Researcher: The target is a bacterial anti-sigma factor antagonist.

Target sequence: MELRTTLNDTEMTIALSGELNTLTSPKLAAEIAAHIERINSLIMDFKECDYVSSAGIRVLLSTFKTLKKKQGNMQLINIGENFKEVLDATGLDAVFGLI

Starting nanobody, numbered sequentially rather than by an antibody scheme: QVQLVESGGGLVQPGGSLRLSCAASGFNLRYFAMNWVRQPPGKGLEWVSGIGENSNATTYADSVEGRFTIIRDNDKKMVYLQMTSLKTEDTAVYYCAKDSFLGQGGGDVEGLEISEGQGTQVTVSS

Predicted structure:
């Protein structure tokens, strides 16, 4: 899995390429942790990442809660059909503001 | 509804082997990490092993590493625990568990959706 990070002031964008699963989610968590204290907005781009497992969702949900606690925001964009199916089945699409 | 059904336990002597099975239904197994936990007599639950969405992402408690192997078969909706070199301290009721996103992940029982069934009893005794 590859991550492409762009920082603009306090807004970070991470573009994911590949699968977000148990083996790859630590890399995402570490990238977020390296910047989380100095950002208030995170955009996650899933255009090239359509498989997200429970391990991946844990990182996203933990990050969402951290940003919400400091009154920031997290946005998921370009969500594919497989990832949307998991979000619908778990009810997290409402949590992430996708419906 | 999520259902996890364990089987394959029994009475074995120290040094013996058993293979536990977990039949999973009511969710798409391929998207979830799966785990084994156990409850020794008179004690709380302890985490034993976890396996990620593919068969290459395995983790083990220190007490079982090198002796136990977790295996998954997504097509058959099965998770297994191959146990070898069993010791008396391995005596417990073993439960299958599905990852739920809510805990810290890997290595503990928090954030696991543990089977509501009876589990499967493993007894290691001379």
């Amino acid at each position: 899995m590859e991550l492409r990070t762009t920082l603009n002031d306090t807004e970070m964008t991470i573009a994911l390429s590949g699968e977000l699963n148990t083996l790859t989610s630590p890399k995402l968590a570490a990238e977020i942790a390296a910047h989380i204290e100095r950002i208030n907005s995170l955009i996650m781009d899933f255009k090239e990442c359509d498989y997200v497992s429970s391990a991946g969702i844990r990182v996203l949900l933990s990050t969402f809660k951290t940003l919400k606690k400091k009154q920031g925001n997290m946005q998921l964009i370009n969500i594919g059909e497989n990832f949307k199916e998991v979000l619908d089945a778990t009810g997290l699409d409402a949590v992430f503001g996708l419906i | 509804q999520v259902q996890l059904v364990e089987s394959g336990g029994g009475l074995v002597q120290p040094g013996g082997s058993l293979r536990l099975s977990c039949a999973a239904s009511g969710f798409n197994l391929r998207y979830f990490a799966m785990n084994w936990v156990r409850q020794p007599p008179g004690k709380g639950l302890e985490w034993v092993s976890g396996i990620g969405e593919n068969s290459n992402a395995t983790t083990y408690a220190d007490s079982v590493e090198g002796r136990f192997t977790i295996i998954r078969d997504n097509d058959k909706k099965m998770v297994y625990l191959q146990m070898t070199s069993l010791k008396t301290e391995d005596t417990a009721v073993y439960y299958c568990a599905k990852d739920s996103f809510l805990g810290q992940g890997g290595g503990d029982v928090e954030g696991l959706e543990i089977s509501e069934g009876q589990g499967t009893q493993v007894t290691v005794s001379s």

Modeller: Every structure and outcome here is a computer prediction, with nothing measured in a lab.

Researcher: What does swapping the binder's Phe32 to Arg do?

Modeller: The mutant ranks far lower. Phe32 rests against target Ser54, and with Arg the model finds no reliable placement for the binder. A flexible, charged side chain may be a poor substitute for that ring.

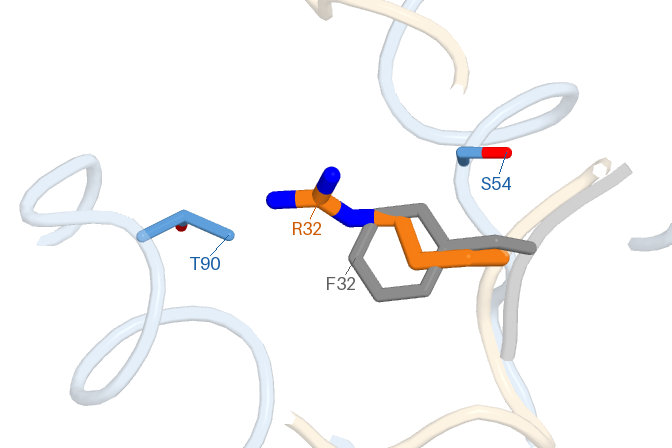
Phe32 to Arg near target Ser54 and Thr90, with the old side chain gray, the new one orange and target residues blue. Here and below, any dashes link polar atoms that lie close in one sampled model; a bond that most other predictions lack is treated as absent in the text.

Researcher: What about Ala33 to Gln, Ser100 to Asn and Phe101 to Gly?

Modeller: The calculation strongly favors this mutant, which becomes the parent sequence for further swaps. Gln33 keeps the backbone hydrogen bond to target Ser54, while its longer, polar side chain bonds to target Thr22 and Arg58 and meets Ala55. Asn100 gains contact with target Thr90. Gly101 gives up the ring's broad packing, but binder Leu102 now reaches target Leu92. No single swap can take the credit.

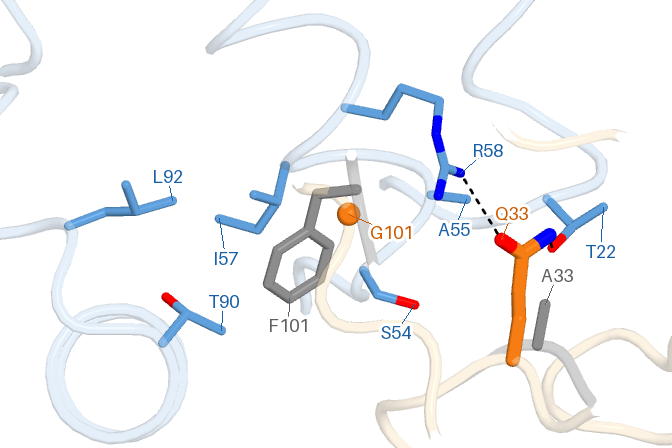
Phe101 to Gly and Ala33 to Gln, with target Thr22, Ser54, Arg58 and Leu92.

Researcher: And Leu29 to Phe, Glu53 to Asp and Asn56 to Gly?

Modeller: That ranks lower. Position 29 makes no lasting target contact either way, and Asp53 keeps the hydrogen bonds to target Thr22 and Ser53. Gly56 loses the contact Asn made with target Leu23, which may outweigh new hydrogen bonds from binder Asn54.

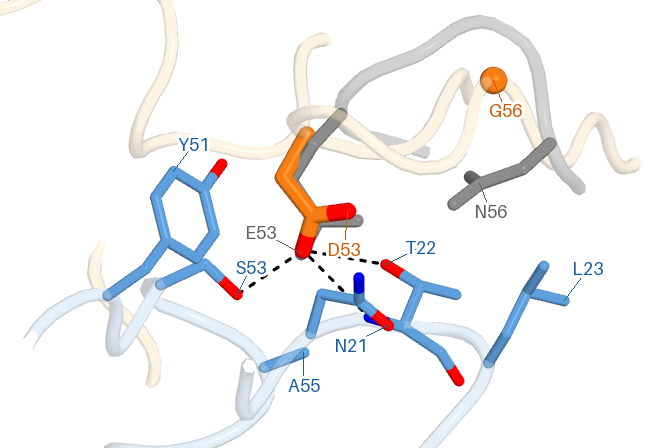
Glu53 to Asp and Asn56 to Gly, with target Thr22, Leu23 and Ser53.

Researcher: Glu53 to Asp alone?

Modeller: It ranks higher and joins the parent sequence. The shorter acid keeps its hydrogen bonds to target Thr22 and Ser53, adding one to target Tyr51 and another from its backbone to Thr22. It seems to fit these polar loops more closely, so the previous loss probably involves the accompanying swaps.

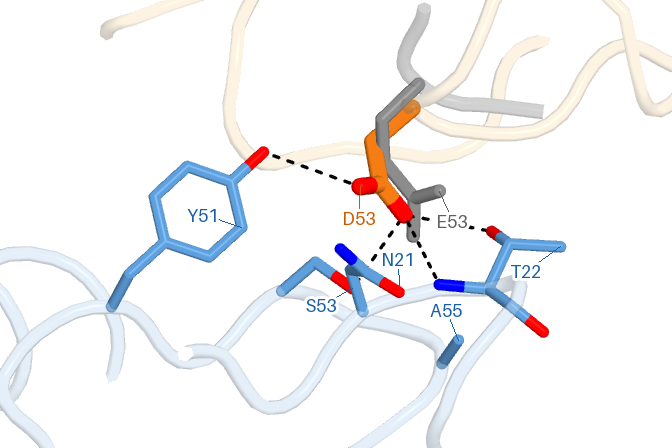
Glu53 to Asp among target Asn21, Thr22, Tyr51 and Ser53.

Researcher: How about Gln33 to Ala, Asp53 to Glu, Gly101 to Phe and Gln104 to Asp?

Modeller: By the model, this is much less likely to bind. Ala33 cannot make the side-chain bonds to target Thr22 and Arg58, and Glu53 loses the bond to target Tyr51. Phe101 regains packing, apparently without compensating. Position 104 only grazes target Arg58 in either form.

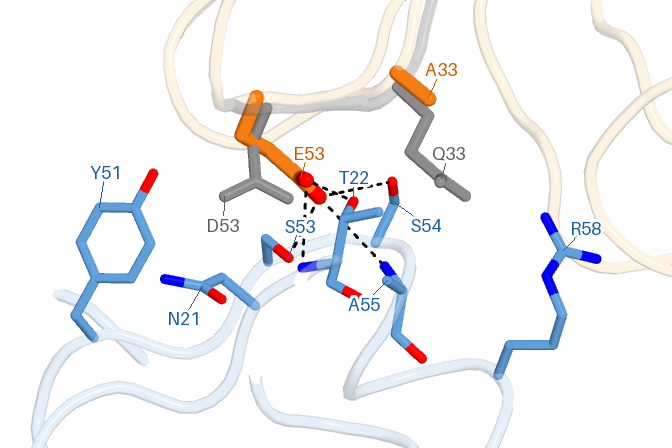
Asp53 to Glu and Gln33 to Ala, with target Thr22, Tyr51 and Arg58.

Researcher: Gly52 to Ala, Asn54 to Arg and Gly101 to Phe?

Modeller: The calculation strongly disfavors them. Ala52 meets target Thr22, Arg54 forms a salt bridge with target Glu19, and Phe101 lies against target Ile57 and Leu92. Yet Gln33 loses its bonds to target Thr22 and Arg58, suggesting that the added contacts disturb more useful ones.

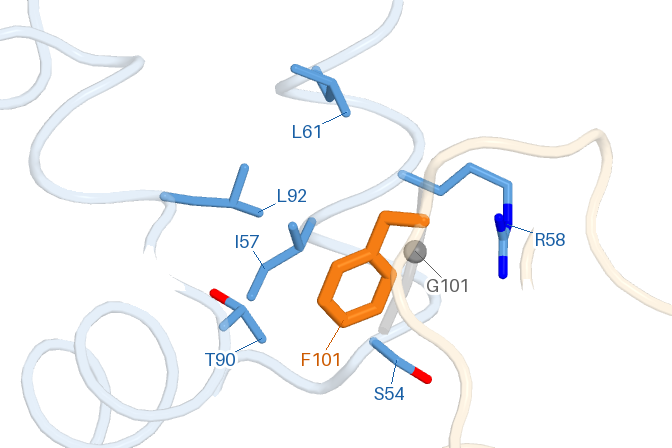
Gly101 to Phe near target Ser54, Ile57, Thr90 and Leu92.

Researcher: What happens with Asn28 to His, Tyr31 to Ser, Phe32 to Asn and Gly52 to His?

Modeller: The mutant ranks far lower, with no dependable predicted complex. In the parent sequence, Tyr31 covers target Tyr51 and Val86, and Phe32 covers target Ala89 and Thr90. Small polar side chains probably cannot replace those rings, though either histidine could also contribute.

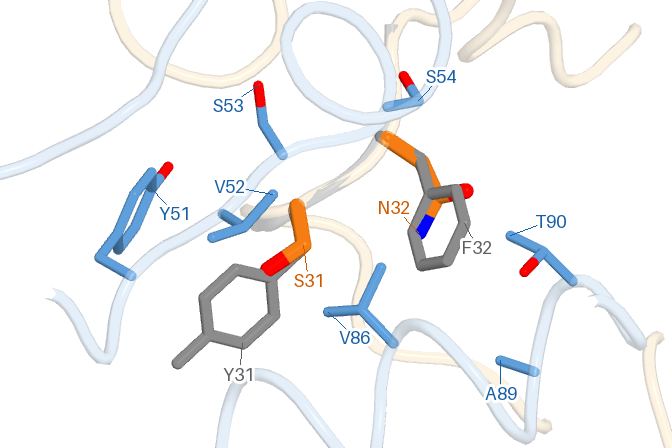
Tyr31 to Ser and Phe32 to Asn overlaid on the parent pose, with target Tyr51, Val86, Ala89 and Thr90.

Researcher: And Asn54 to Ile?

Modeller: It is much less likely to bind, by the model. Asn54 touches target Leu23, which would seem a good neighbor for Ile, yet the mutant cannot be placed with confidence. The contacts don't explain this.

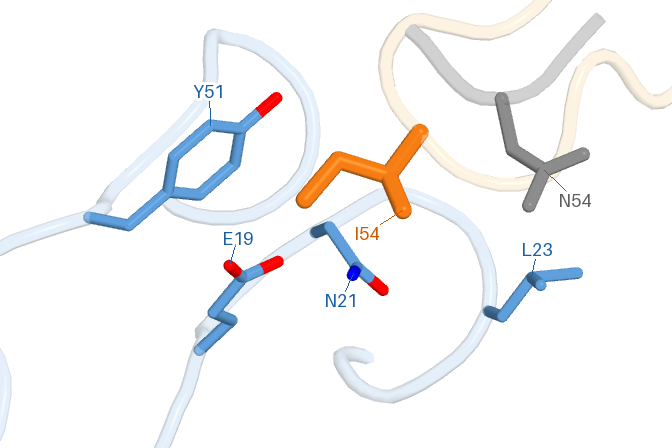
Asn54 to Ile overlaid on the parent pose, near target Glu19, Asn21 and Leu23.

Researcher: Arg30 to Tyr, Phe32 to Leu, Ala57 to Ile and Gly101 to Leu?

Modeller: Together they rank far lower. Tyr30 preserves the contacts with target Tyr51, and binder Ile57 and Leu101 add packing. However, Leu32 lets go of target Ala89 and Thr90. Gln33 also loses its side-chain bonds, again in a mutant with bulk at binder position 101.

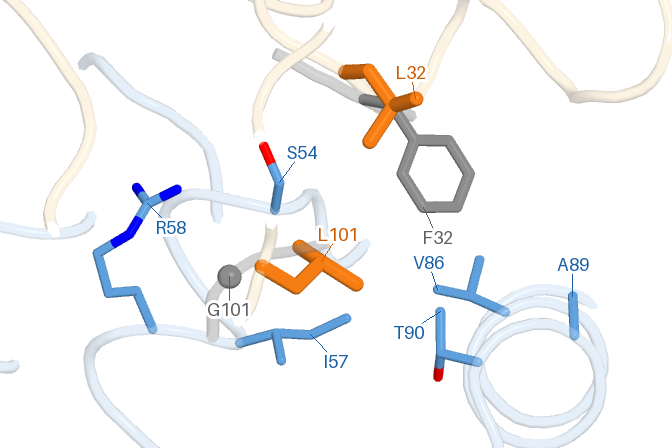
Gly101 to Leu and Phe32 to Leu, with target Ser54, Ala89 and Thr90.

Researcher: What of Phe32 to Tyr, Gly52 to Ala, Asn100 to Ser and Gly103 to Pro?

Modeller: This set is heavily disfavored by the calculation. Ala52 gains contact with target Thr22, but positions 32 and 100 loosen from target Thr90. Pro103, lacking a backbone NH, touches target Leu61 where Gly bonded to target Arg58. Gln33 loses its bonds to target Thr22 and Ser54 too, so the cost may be shared.

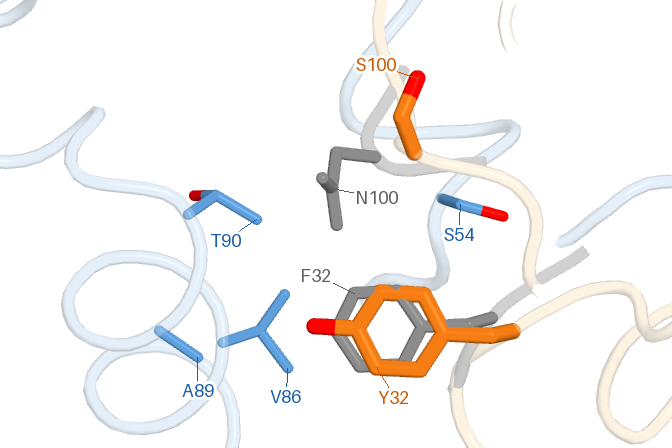
Phe32 to Tyr and Asn100 to Ser, with target Ser54, Ala89 and Thr90.

Researcher: Asn28 to Pro?

Modeller: That is more likely to bind, by the model, and enters the parent sequence. Asn only brushes target Glu85, whereas Pro sits against it, and binder Leu102 gains contact with target Leu61. Proline's rigidity may steady the loop, offsetting the loss of Arg30's contacts with target Tyr51 and Gln33's bond to target Thr22.

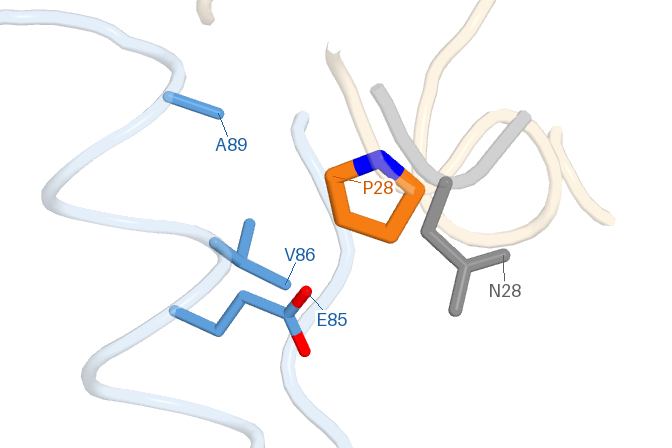
Asn28 to Pro beside target Glu85, Val86 and Ala89.

Researcher: Ala57 to Val, Gly106 to Pro and Val109 to Pro?

Modeller: The mutant ranks lower. Val57 keeps contact with target Thr22 and adds Leu23, the prolines hardly engage the target, and binder Leu102 shifts from target Leu61 to Leu92. These contacts offer no clear cause.

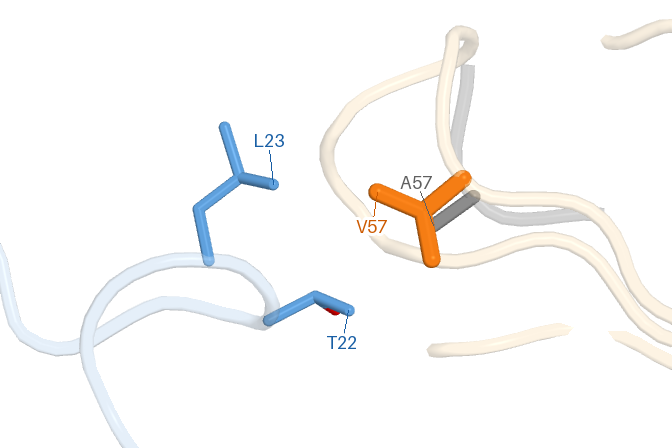
Ala57 to Val beside target Thr22 and Leu23.

Researcher: How does Leu102 to Tyr fare?

Modeller: It ranks about level, so the parent sequence stays. Tyr gives up target Leu61 for contact with target Leu92 and a hydrogen bond to the backbone of target Thr90, apparently an even trade.

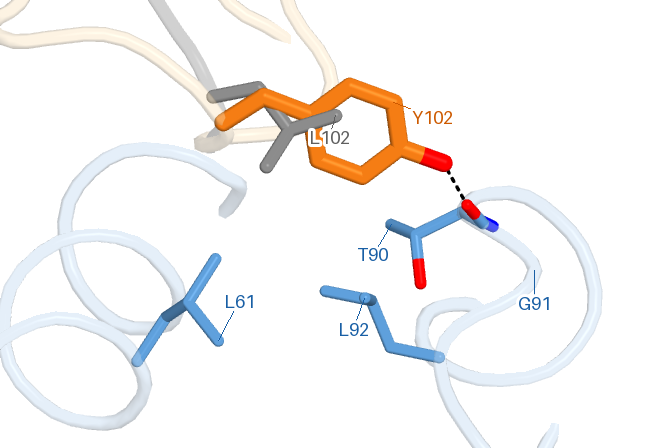
Leu102 to Tyr among target Leu61, Thr90 and Leu92.

Researcher: And Gly106 to Pro alone?

Modeller: The ranking is essentially unchanged, and the swap is not kept. Neither residue holds on to the target. Binder Leu102 moves from target Leu61 to Leu92 and gains a backbone bond to target Arg58, without evident benefit.

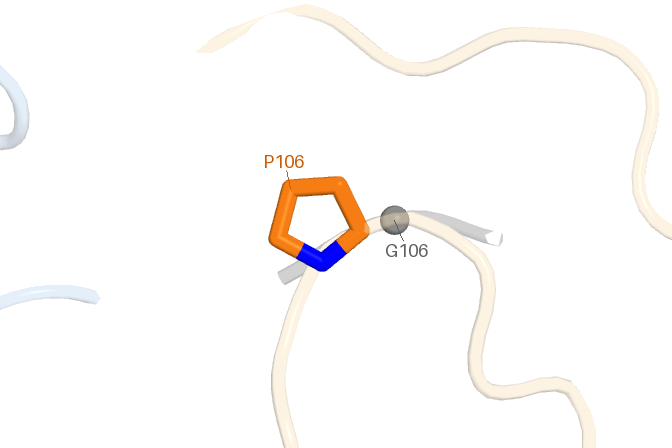
Gly106 to Pro, with no target residue close enough to draw.

Researcher: Asp53 to Val?

Modeller: It ranks far lower, and the binder's placement becomes uncertain. Valine's nonpolar side chain cannot reproduce Asp's hydrogen bonds to target Thr22, Tyr51 and Ser53, which probably anchor this loop.

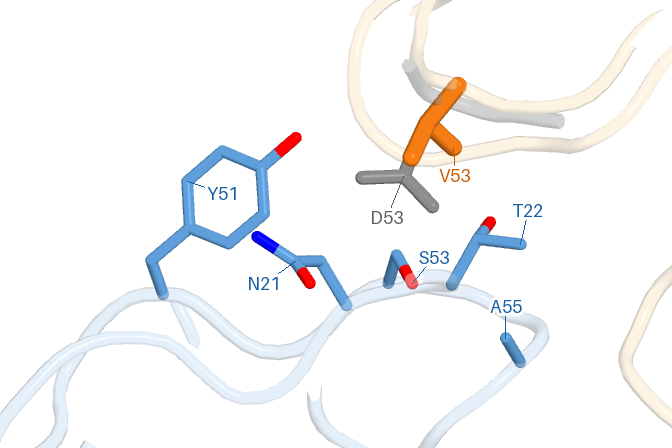
Asp53 to Val among target Thr22, Tyr51 and Ser53.

Researcher: Pro28 to His, Phe32 to Trp, Asp53 to His and Asn54 to Ile?

Modeller: The calculation strongly disfavors the mutant and yields no trustworthy complex. The swaps replace residues that contact target Glu85, Val86, Thr22 and Leu23, respectively. Losing Asp53 is a plausible cause, but Ile54 alone was already costly.

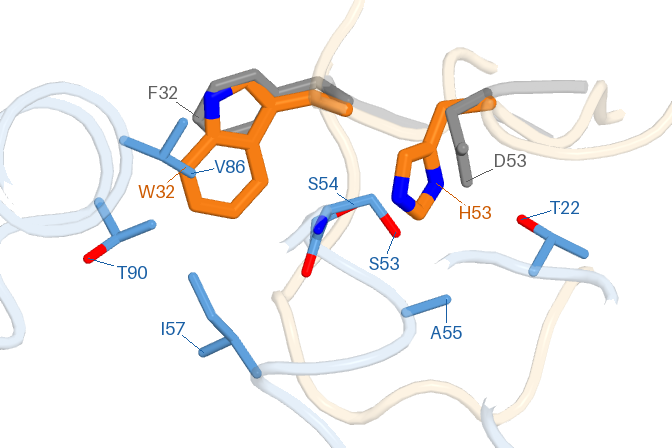
Asp53 to His and Phe32 to Trp overlaid on the parent pose, with target Thr22, Ser53, Val86 and Thr90.

Researcher: What about Gly52 to Ala, Asn54 to Ile, Leu102 to Tyr and Gly106 to Pro?

Modeller: This ranks higher and becomes the parent sequence. Ala52's methyl meets target Thr22, which Gly scarcely reached, and Ile54 touches target Asn21 as well as Leu23. Tyr102 again trades target Leu61 for Leu92 and the Thr90 backbone, while Pro106 stays off the interface. Binder Pro28 gains target Val86, though Phe32, Gln33 and Asp53 each give up some contact. Singly, Ile54 ranked far lower in an earlier parent sequence, and Tyr102 and Pro106 were neutral, so the gain seems to depend on context. Ala52 is never tested alone.

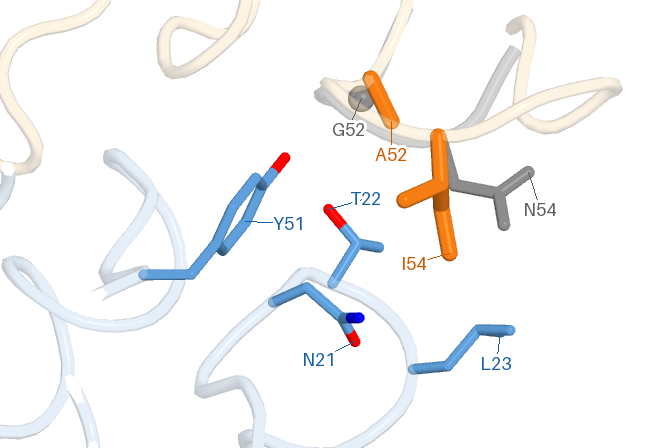
Asn54 to Ile and Gly52 to Ala, with target Asn21, Thr22 and Leu23.

Researcher: Which design is best overall?

Modeller: That last mutant, which ranks far above the start. It carries Pro28, Gln33, Ala52, Asp53, Ile54, Asn100, Gly101, Tyr102 and Pro106.

Its sequence: QVQLVESGGGLVQPGGSLRLSCAASGFPLRYFQMNWVRQPPGKGLEWVSGIADISNATTYADSVEGRFTIIRDNDKKMVYLQMTSLKTEDTAVYYCAKDNGYGQGPGDVEGLEISEGQGTQVTVSS

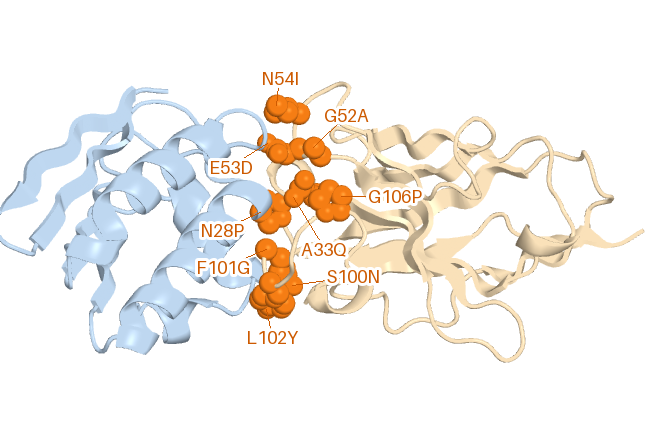
The final complex, with the target pale blue, the binder pale orange and side chains that differ from the start as orange spheres.

Researcher: What does this target want from a binder?

Modeller: The predictions favor a polar core with packing around it. A short acid at binder position 53 bonds to target Thr22, Tyr51 and Ser53. Gln33, Asp99 and the Gly103 backbone engage target Arg58, Asp99 through a salt bridge, while the backbones of binder residues 31, 33 and 99 hold target Ser54. Compact Pro28 and aromatic Tyr31 and Phe32 cover the target helix from Glu85 to Thr90, joined by Asn100. Ala52, Ile54 and Tyr102 are favored only as part of a combination.

The predictions argue against lengthening Asp53 or making it nonpolar, and against Arg at 32. Other replacements for Phe32, and bulk at 101, also look risky, though that evidence comes from combined swaps. Extra contacts are no assurance of better predicted binding, especially when Gln33 loses its hold on target Arg58.